# Side-chain changes in a minibinder against a RelE/ParE family toxin

A surface that mixes hydrocarbon with charge poses a difficult chemical problem: a binder must cover the nonpolar parts while replacing the water it strips from the polar ones. Such a site occurs on this target, a type II toxin-antitoxin system RelE/ParE family toxin from Acidobacteriota. The structures and binding outcomes described here come from computation, not from measurement.

Target sequence: MRRLFLLTPEAKSDLEQILLDIAEDSPDTAERLRQEFYEGLQSLGRLPGIGHYHDELLSRKYRFWNFYSYVVAYVWEARPIQVISVVHGARDLAVFFNLRVGQDT

Starting binder sequence: MSKKEYEKQQAKILAMYDRESEKANRKLKRKLAKAKRDGASLDDVVILFMEHYKYAGKKQAKYLAKLEELKKQ

Structure prediction before any mutation:
């Protein structure tokens, strides 16, 4: 089956770190999550419009997609889609926003 | 269902999702702008994003379920 997504080096590193942390407690859970993640990204690449914008963080070139507690940022018009980051939920996005707001003062 | 009709229905579901997502994003941006004016703490901003993502997660799941149900037809 043709792959419908690409991971940037940074996104690949994000994912591998998440999986390594989980594998310390349960290798089986980490392997299941890896499979589900790749299946989810394949589905996302098939239908890139299921993500949403955060144009307060990144331009509308990018969309954001929820997977469990993680948030995936990707170039949604690219074919295959290009995943640029995987972050550990809404707190990471809030930290990023707060740094930008602090700089604008 | 024909492929053409399936794609038409899929596009309608995505359009509804986009409209809801845009409304939610606009609401978040208004709250963030108010928080900036009020000198809100990092923790206050975290709460706004967490509340937004709880809602956004529910909406994503709702529309993914609609898309999955459409595939069964």
């Amino acid at each position: 089956m043709r792959r419908l997504f690409l991971l940037t080096p940074e996104a690949k590193s994000d994912l591998e770190q998440i999986l390594l942390d989980i594998a310390e407690d349960s290798p089986d859970t980490a392997e299941r999550l890896r499979q589900e993640f790749y299946e989810g990204l394949q589905s996302l690449g098939r239908l890139p419009g299921i993500g949403h914008y955060h144009d307060e963080l990144l331009s509308r070139k990018y969309r954001f997609w929820n997977f469990y507690s993680y948030v995936v940022a990707y170039v949604w018009e690219a074919r295959p889609i290009q995943v640029i980051s995987v972050v550990h939920g809404a707190r990471d996005l809030a930290v990023f926003f707060n740094l930008r707001v602090g700089q604008d003062t | 269902m024909s492929k053409k009709e399936y794609e038409k229905q899929q596009a309608k579901i995505l359009a509804m999702y986009d409209r809801e997502s845009e409304k939610a994003n606009r609401k978040l941006k208004r709250k963030l702008a108010k928080a900036k004016r009020d000198g809100a703490s990092l923790d206050d901003v975290v709460i706004l994003f967490m509340e937004h993502y709880k809602y956004a997660g529910k909406k994503q799941a709702k529309y993914l379920a609609k898309l999955e149900e459409l595939k069964k037809q």

The 73-residue binder meets the target with two helices. Each mutant carries one change and is compared with the parent, the best design at that point.

## Y17H

Y17H, in the first helix, is expected to hurt binding. The parent's tyrosine rests against target I50 and hydrogen bonds to its backbone, whereas the mutant cannot be placed on the target with confidence. Histidine is shorter and more polar, and may be unable to serve both roles. The tyrosine stays.

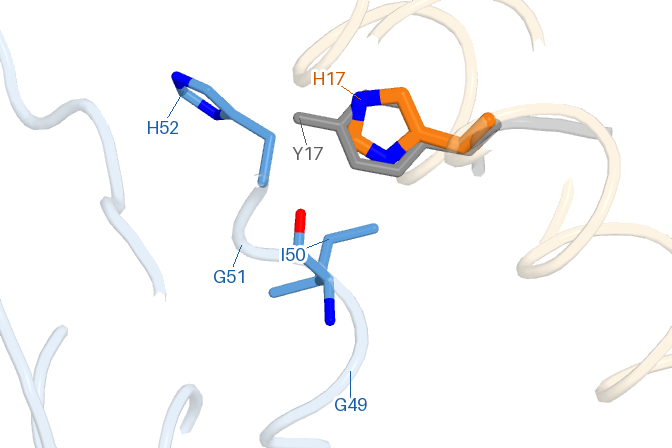
Y17H beside target G49, I50, G51 and H52, with the old side chain in gray, the new one in orange and target residues in blue. These views use one predicted model apiece and draw its polar contacts as dashes; only those that persist from model to model count as bonds in the text.

## Q60D

With Q60D, in the second helix, the modelled interface deteriorates sharply. The glutamine lies against target N66 and hydrogen bonds to its backbone; with aspartate, no reliable complex emerges. A shorter, charged side chain that cannot donate a hydrogen bond is plausibly a poor substitute, and the change is dropped.

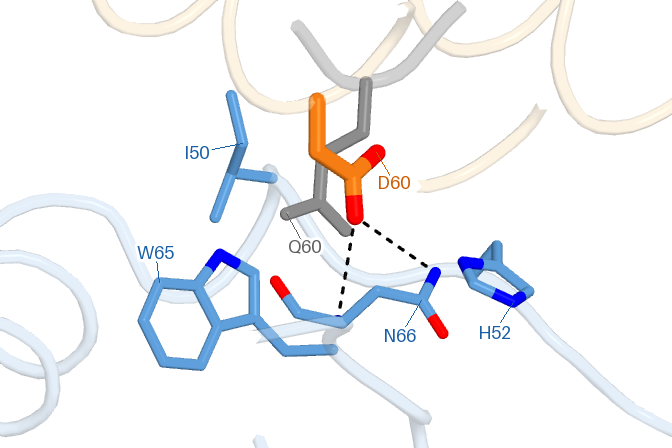
Q60D with target I50, H52, W65 and N66.

## N25H

The N25H mutant is more likely to bind, by the model. The first-helix asparagine hydrogen bonds to target E56 and the backbone of target Y53. Histidine gives up the backbone bond but keeps the one to E56 and lies against target Y53 and H54, while binder L32 gains contact with target E56. The ring probably helps by adding surface while remaining polar. This mutant becomes the parent.

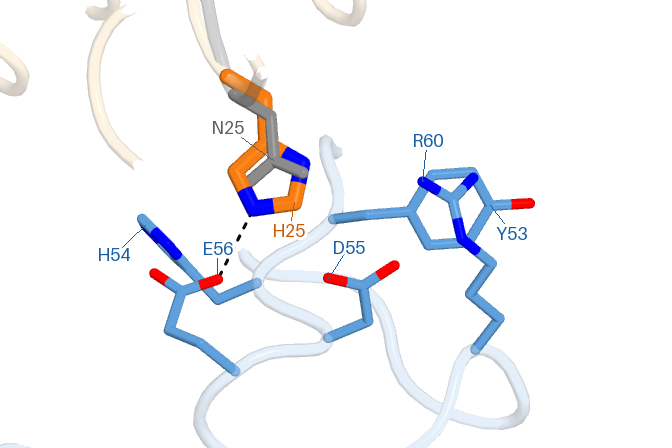
N25H among target Y53, H54, D55, E56 and R60.

## V45P

The modelled interface deteriorates with V45P. Valine, in the second helix, touches target A94 and F97, but proline makes no lasting contact. Binder L32 also loses target E56 and F97, and binder L42 loses target A94. Proline lacks a backbone NH and may distort the helix, which would explain these wider losses. Valine is retained.

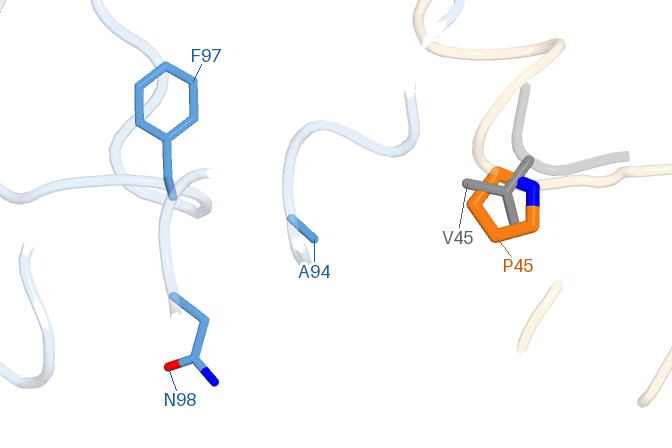
V45P near target A94, F97 and N98.

## A56T

A56T is expected to help. This second-helix alanine only grazes target H52 and N66, whereas threonine hydrogen bonds to N66. A small hydroxyl-bearing side chain appears to suit the position, even though binder L67 loses contact with target L47. The change is carried forward alongside N25H.

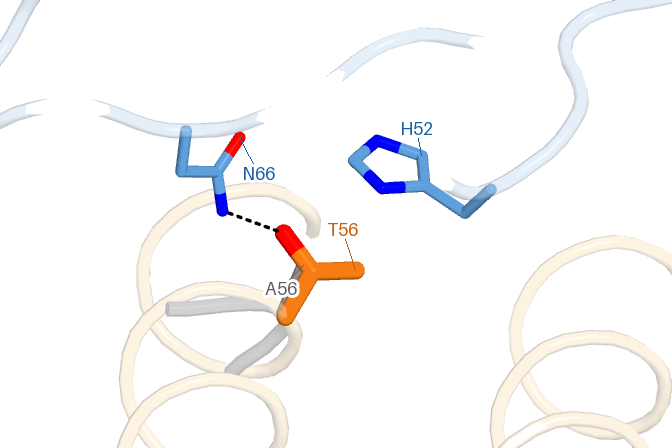
A56T beside target H52 and N66.

## L32I

By the model, L32I makes binding far less likely. The first-helix leucine touches target E56 and F97, while isoleucine touches F97 and V101. Binder K36 gains a hydrogen bond to the backbone of target N98, but binder H25, V45 and Q60 lose contact with target Y53, A94 and N66, respectively. Branching nearer the backbone may shift how the binder sits. Leucine remains.

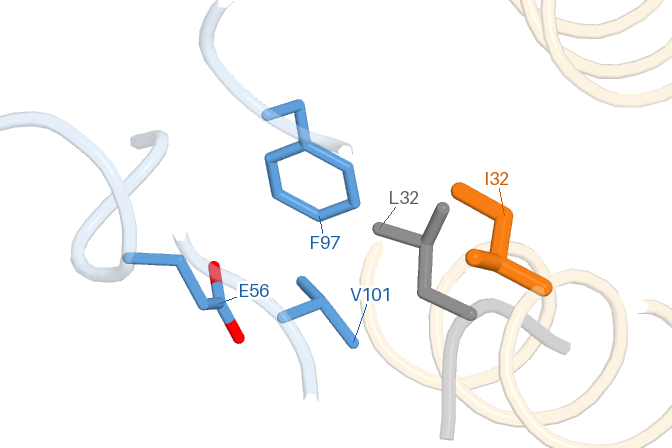
L32I with target E56, F97 and V101.

## F49Y

F49Y improves the modelled interface. The second-helix phenylalanine sits against target H54, A90, L93, A94 and F97. Tyrosine preserves all of this and adds a hydrogen bond to target E56, so the likely benefit is a polar link gained without sacrificing packing. Binder L67 regains target L47, although binder K29 now lies near the like charge of target R60. The change joins the parent.

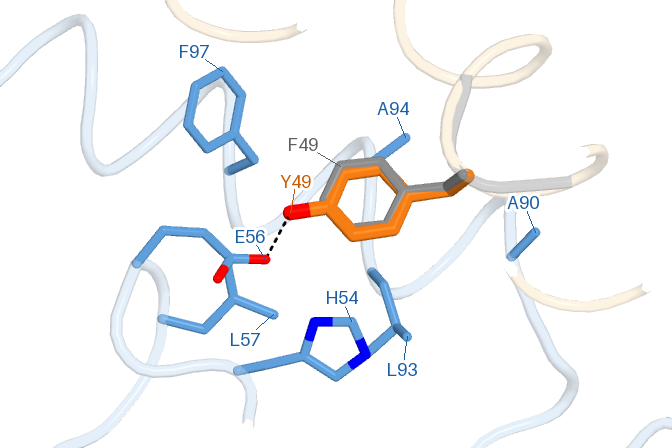
F49Y amid target H54, E56, L57, A90, L93, A94 and F97.

## Q10E

Q10E leaves predicted binding essentially unchanged. Glutamine and glutamate are similar in size, and both rest on target L47 from the first helix, suggesting that this contact tolerates a charge. Binder K29 is no longer close to target R60, with no evident benefit. The parent keeps its glutamine.

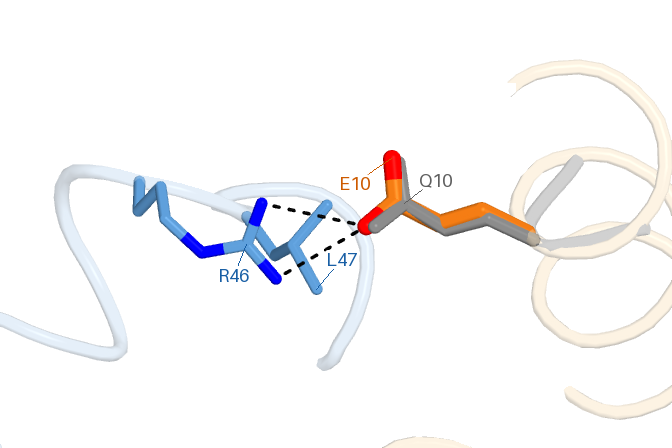
Q10E near target R46 and L47.

## E22D

The E22D mutant is less likely to bind, by the model. Both acids form a salt bridge from the first helix to target R60, but in the mutant binder Y53 loses its contacts with target H52 and H54. Maintaining the bridge with a shorter side chain may pull the binder out of position. Glutamate is kept.

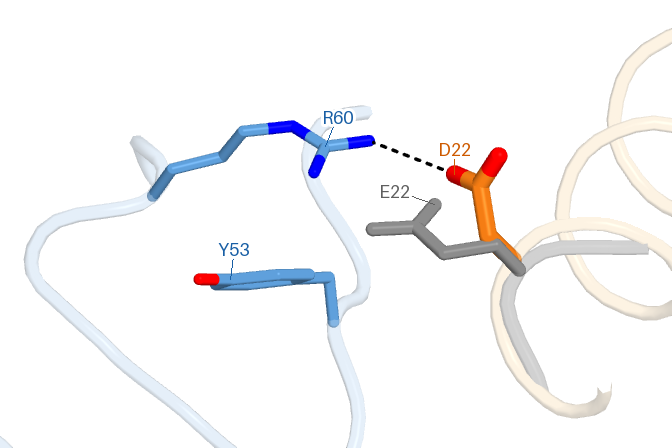
E22D with target Y53 and R60.

## L32I in the parent carrying F49Y

In this background, L32I is expected to hurt greatly. Leucine contacts target E56 and F97, but isoleucine now has no stable partner, and binder L42 loses target A94 and V95. The details differ from the earlier L32I mutant, yet both suggest that shape matters here as well as hydrophobicity. The change is discarded.

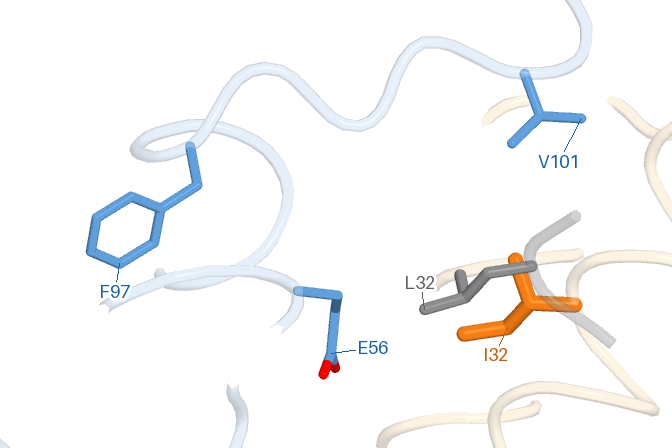
L32I shown against target E56, F97 and V101.

## Q60D in the parent carrying N25H + F49Y + A56T

Q60D again makes the modelled interface deteriorate severely. The parent's glutamine still packs against target N66 and bonds to its backbone, while the mutant has no dependable binding arrangement. The accumulated changes apparently cannot compensate, so glutamine stays.

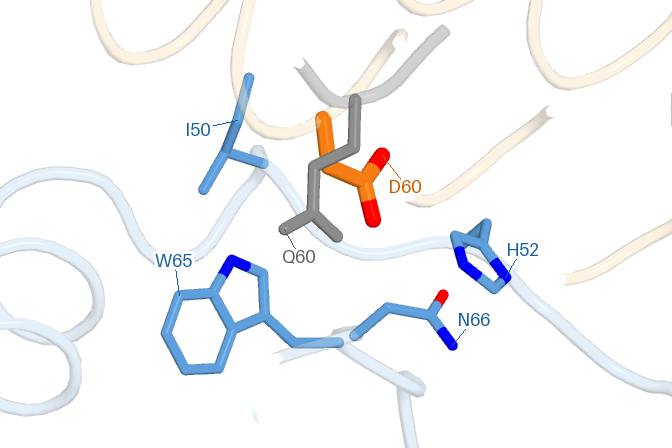
Q60D near target I50, H52, W65 and N66.

## K29R

K29R, in the first helix, makes binding much less likely in the model. Arginine keeps the lysine's salt bridge to target D55 and avoids its proximity to target R60. Binder H25, however, trades its packing on target Y53 and D55 for a hydrogen bond to D55. The bulkier group may disturb this neighbour, though the contacts do not fully explain so large a loss. Lysine is retained.

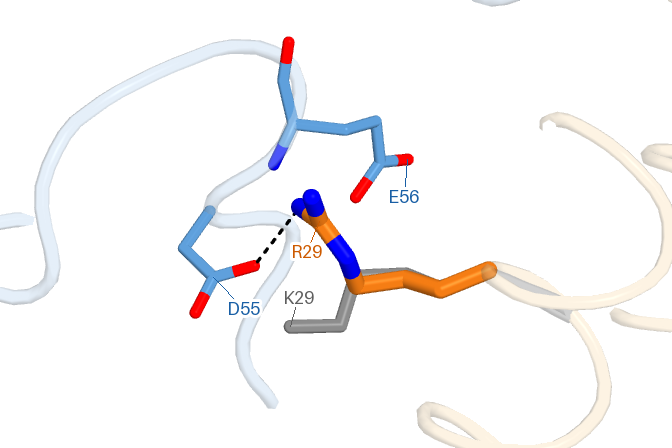
K29R beside target D55 and E56.

## Y17W

Y17W is expected to hurt. Like tyrosine, tryptophan lies against target I50 and hydrogen bonds to its backbone, so the contacts offer no clear explanation. With both a smaller and a larger ring faring worse, tyrosine's particular dimensions may matter. The parent is unchanged.

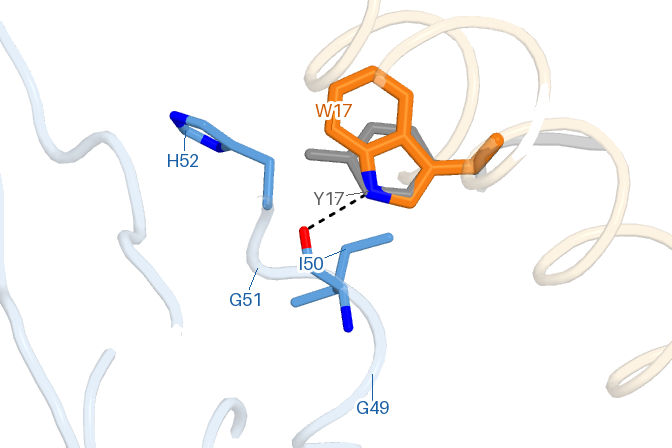
Y17W with target G49, I50, G51 and H52.

## K29E

The modelled interface deteriorates drastically with K29E. The lysine pairs with target D55, whereas the mutant yields no trustworthy complex. Glutamate would probably be repelled by target D55 and E56, although the arginine mutant indicates that positive charge alone is insufficient. Lysine again stays.

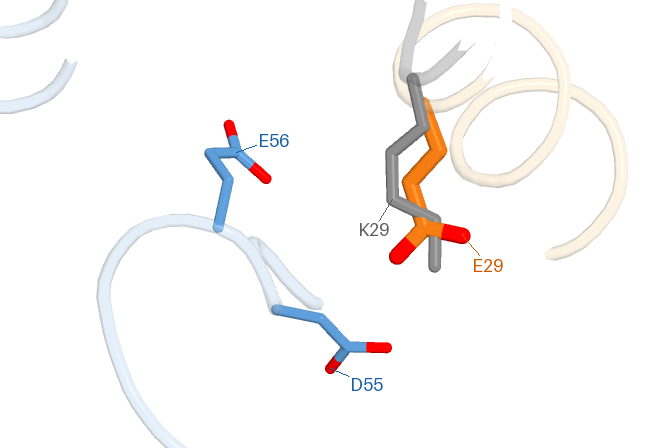
K29E next to target D55 and E56.

## Y53H

Y53H, in the binder's second helix, is expected to help. The tyrosine touches target H52, H54, N66, V71 and L93 and hydrogen bonds to H54. Histidine instead lies against target N66 and S69, and its backbone hydrogen bonds to N66. Binder Y17 also gains target G51, and binder T56 gains target H52. The smaller ring may let the helix settle closer despite the lost contacts. This mutant becomes the parent.

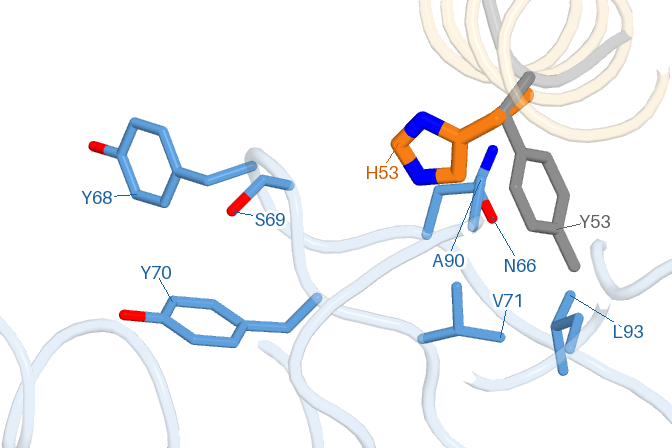
Binder Y53H among target N66, Y68, S69, Y70, V71, A90 and L93.

## T56K

The T56K mutant is far less likely to bind, by the model. Threonine rests on target H52 and hydrogen bonds to target N66, but with lysine the binder's placement becomes uncertain. A long, charged side chain probably fits badly in a space that accepts alanine and favors threonine. The change is rejected.

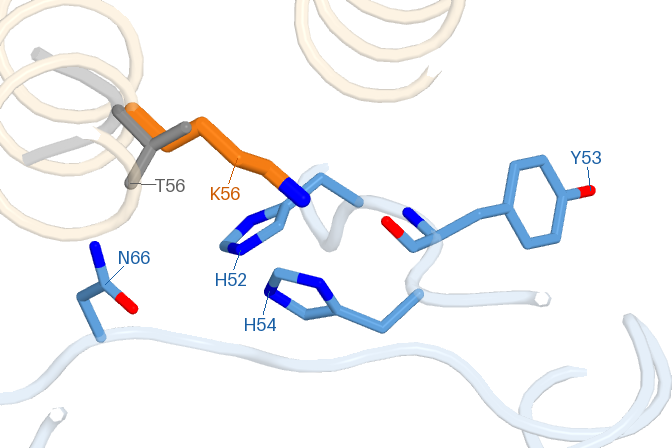
T56K laid onto the earlier design's pose, with target H52, Y53, H54 and N66.

## The design N25H + F49Y + Y53H + A56T

The best design overall combines N25H + F49Y + Y53H + A56T. It is far more likely to bind than the starting sequence, by the model, and its interface is predicted with confidence.

Final binder sequence: MSKKEYEKQQAKILAMYDRESEKAHRKLKRKLAKAKRDGASLDDVVILYMEHHKYTGKKQAKYLAKLEELKKQ

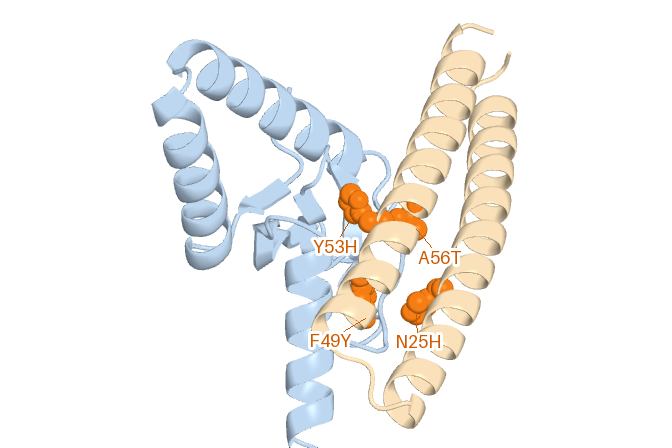
The whole final complex, with the target in pale blue, the binder in pale orange and side chains that differ from the start as orange spheres.

## What this target wants from a binder

The predictions favor nonpolar cover for the target's helical patch from A90 to F97, supplied by binder L32, L42, V45, V46, Y49 and M50. Of those tested, position 32 prefers leucine, 45 prefers valine to proline, and 49 prefers a ring whose hydroxyl can reach target E56.

Around target N66, they favor compact polar residues at binder positions 53 and 56, histidine and threonine, with the longer, neutral Q60 reaching the target backbone. Binder Y17 suits target I50, and binder H25 combines packing with a hydrogen bond to target E56. The salt bridges are best served by binder E22 opposite target R60 and binder K29 opposite target D55, while binder position 10 accepts glutamine or glutamate.

The changes to avoid, by the model, are proline at binder position 45, acids at 29 or 60, lysine at 56, and histidine or tryptophan at 17. Even conservative changes such as L32I, E22D and K29R are expected to hurt, which suggests that this site depends on side-chain length and shape as well as on chemical class.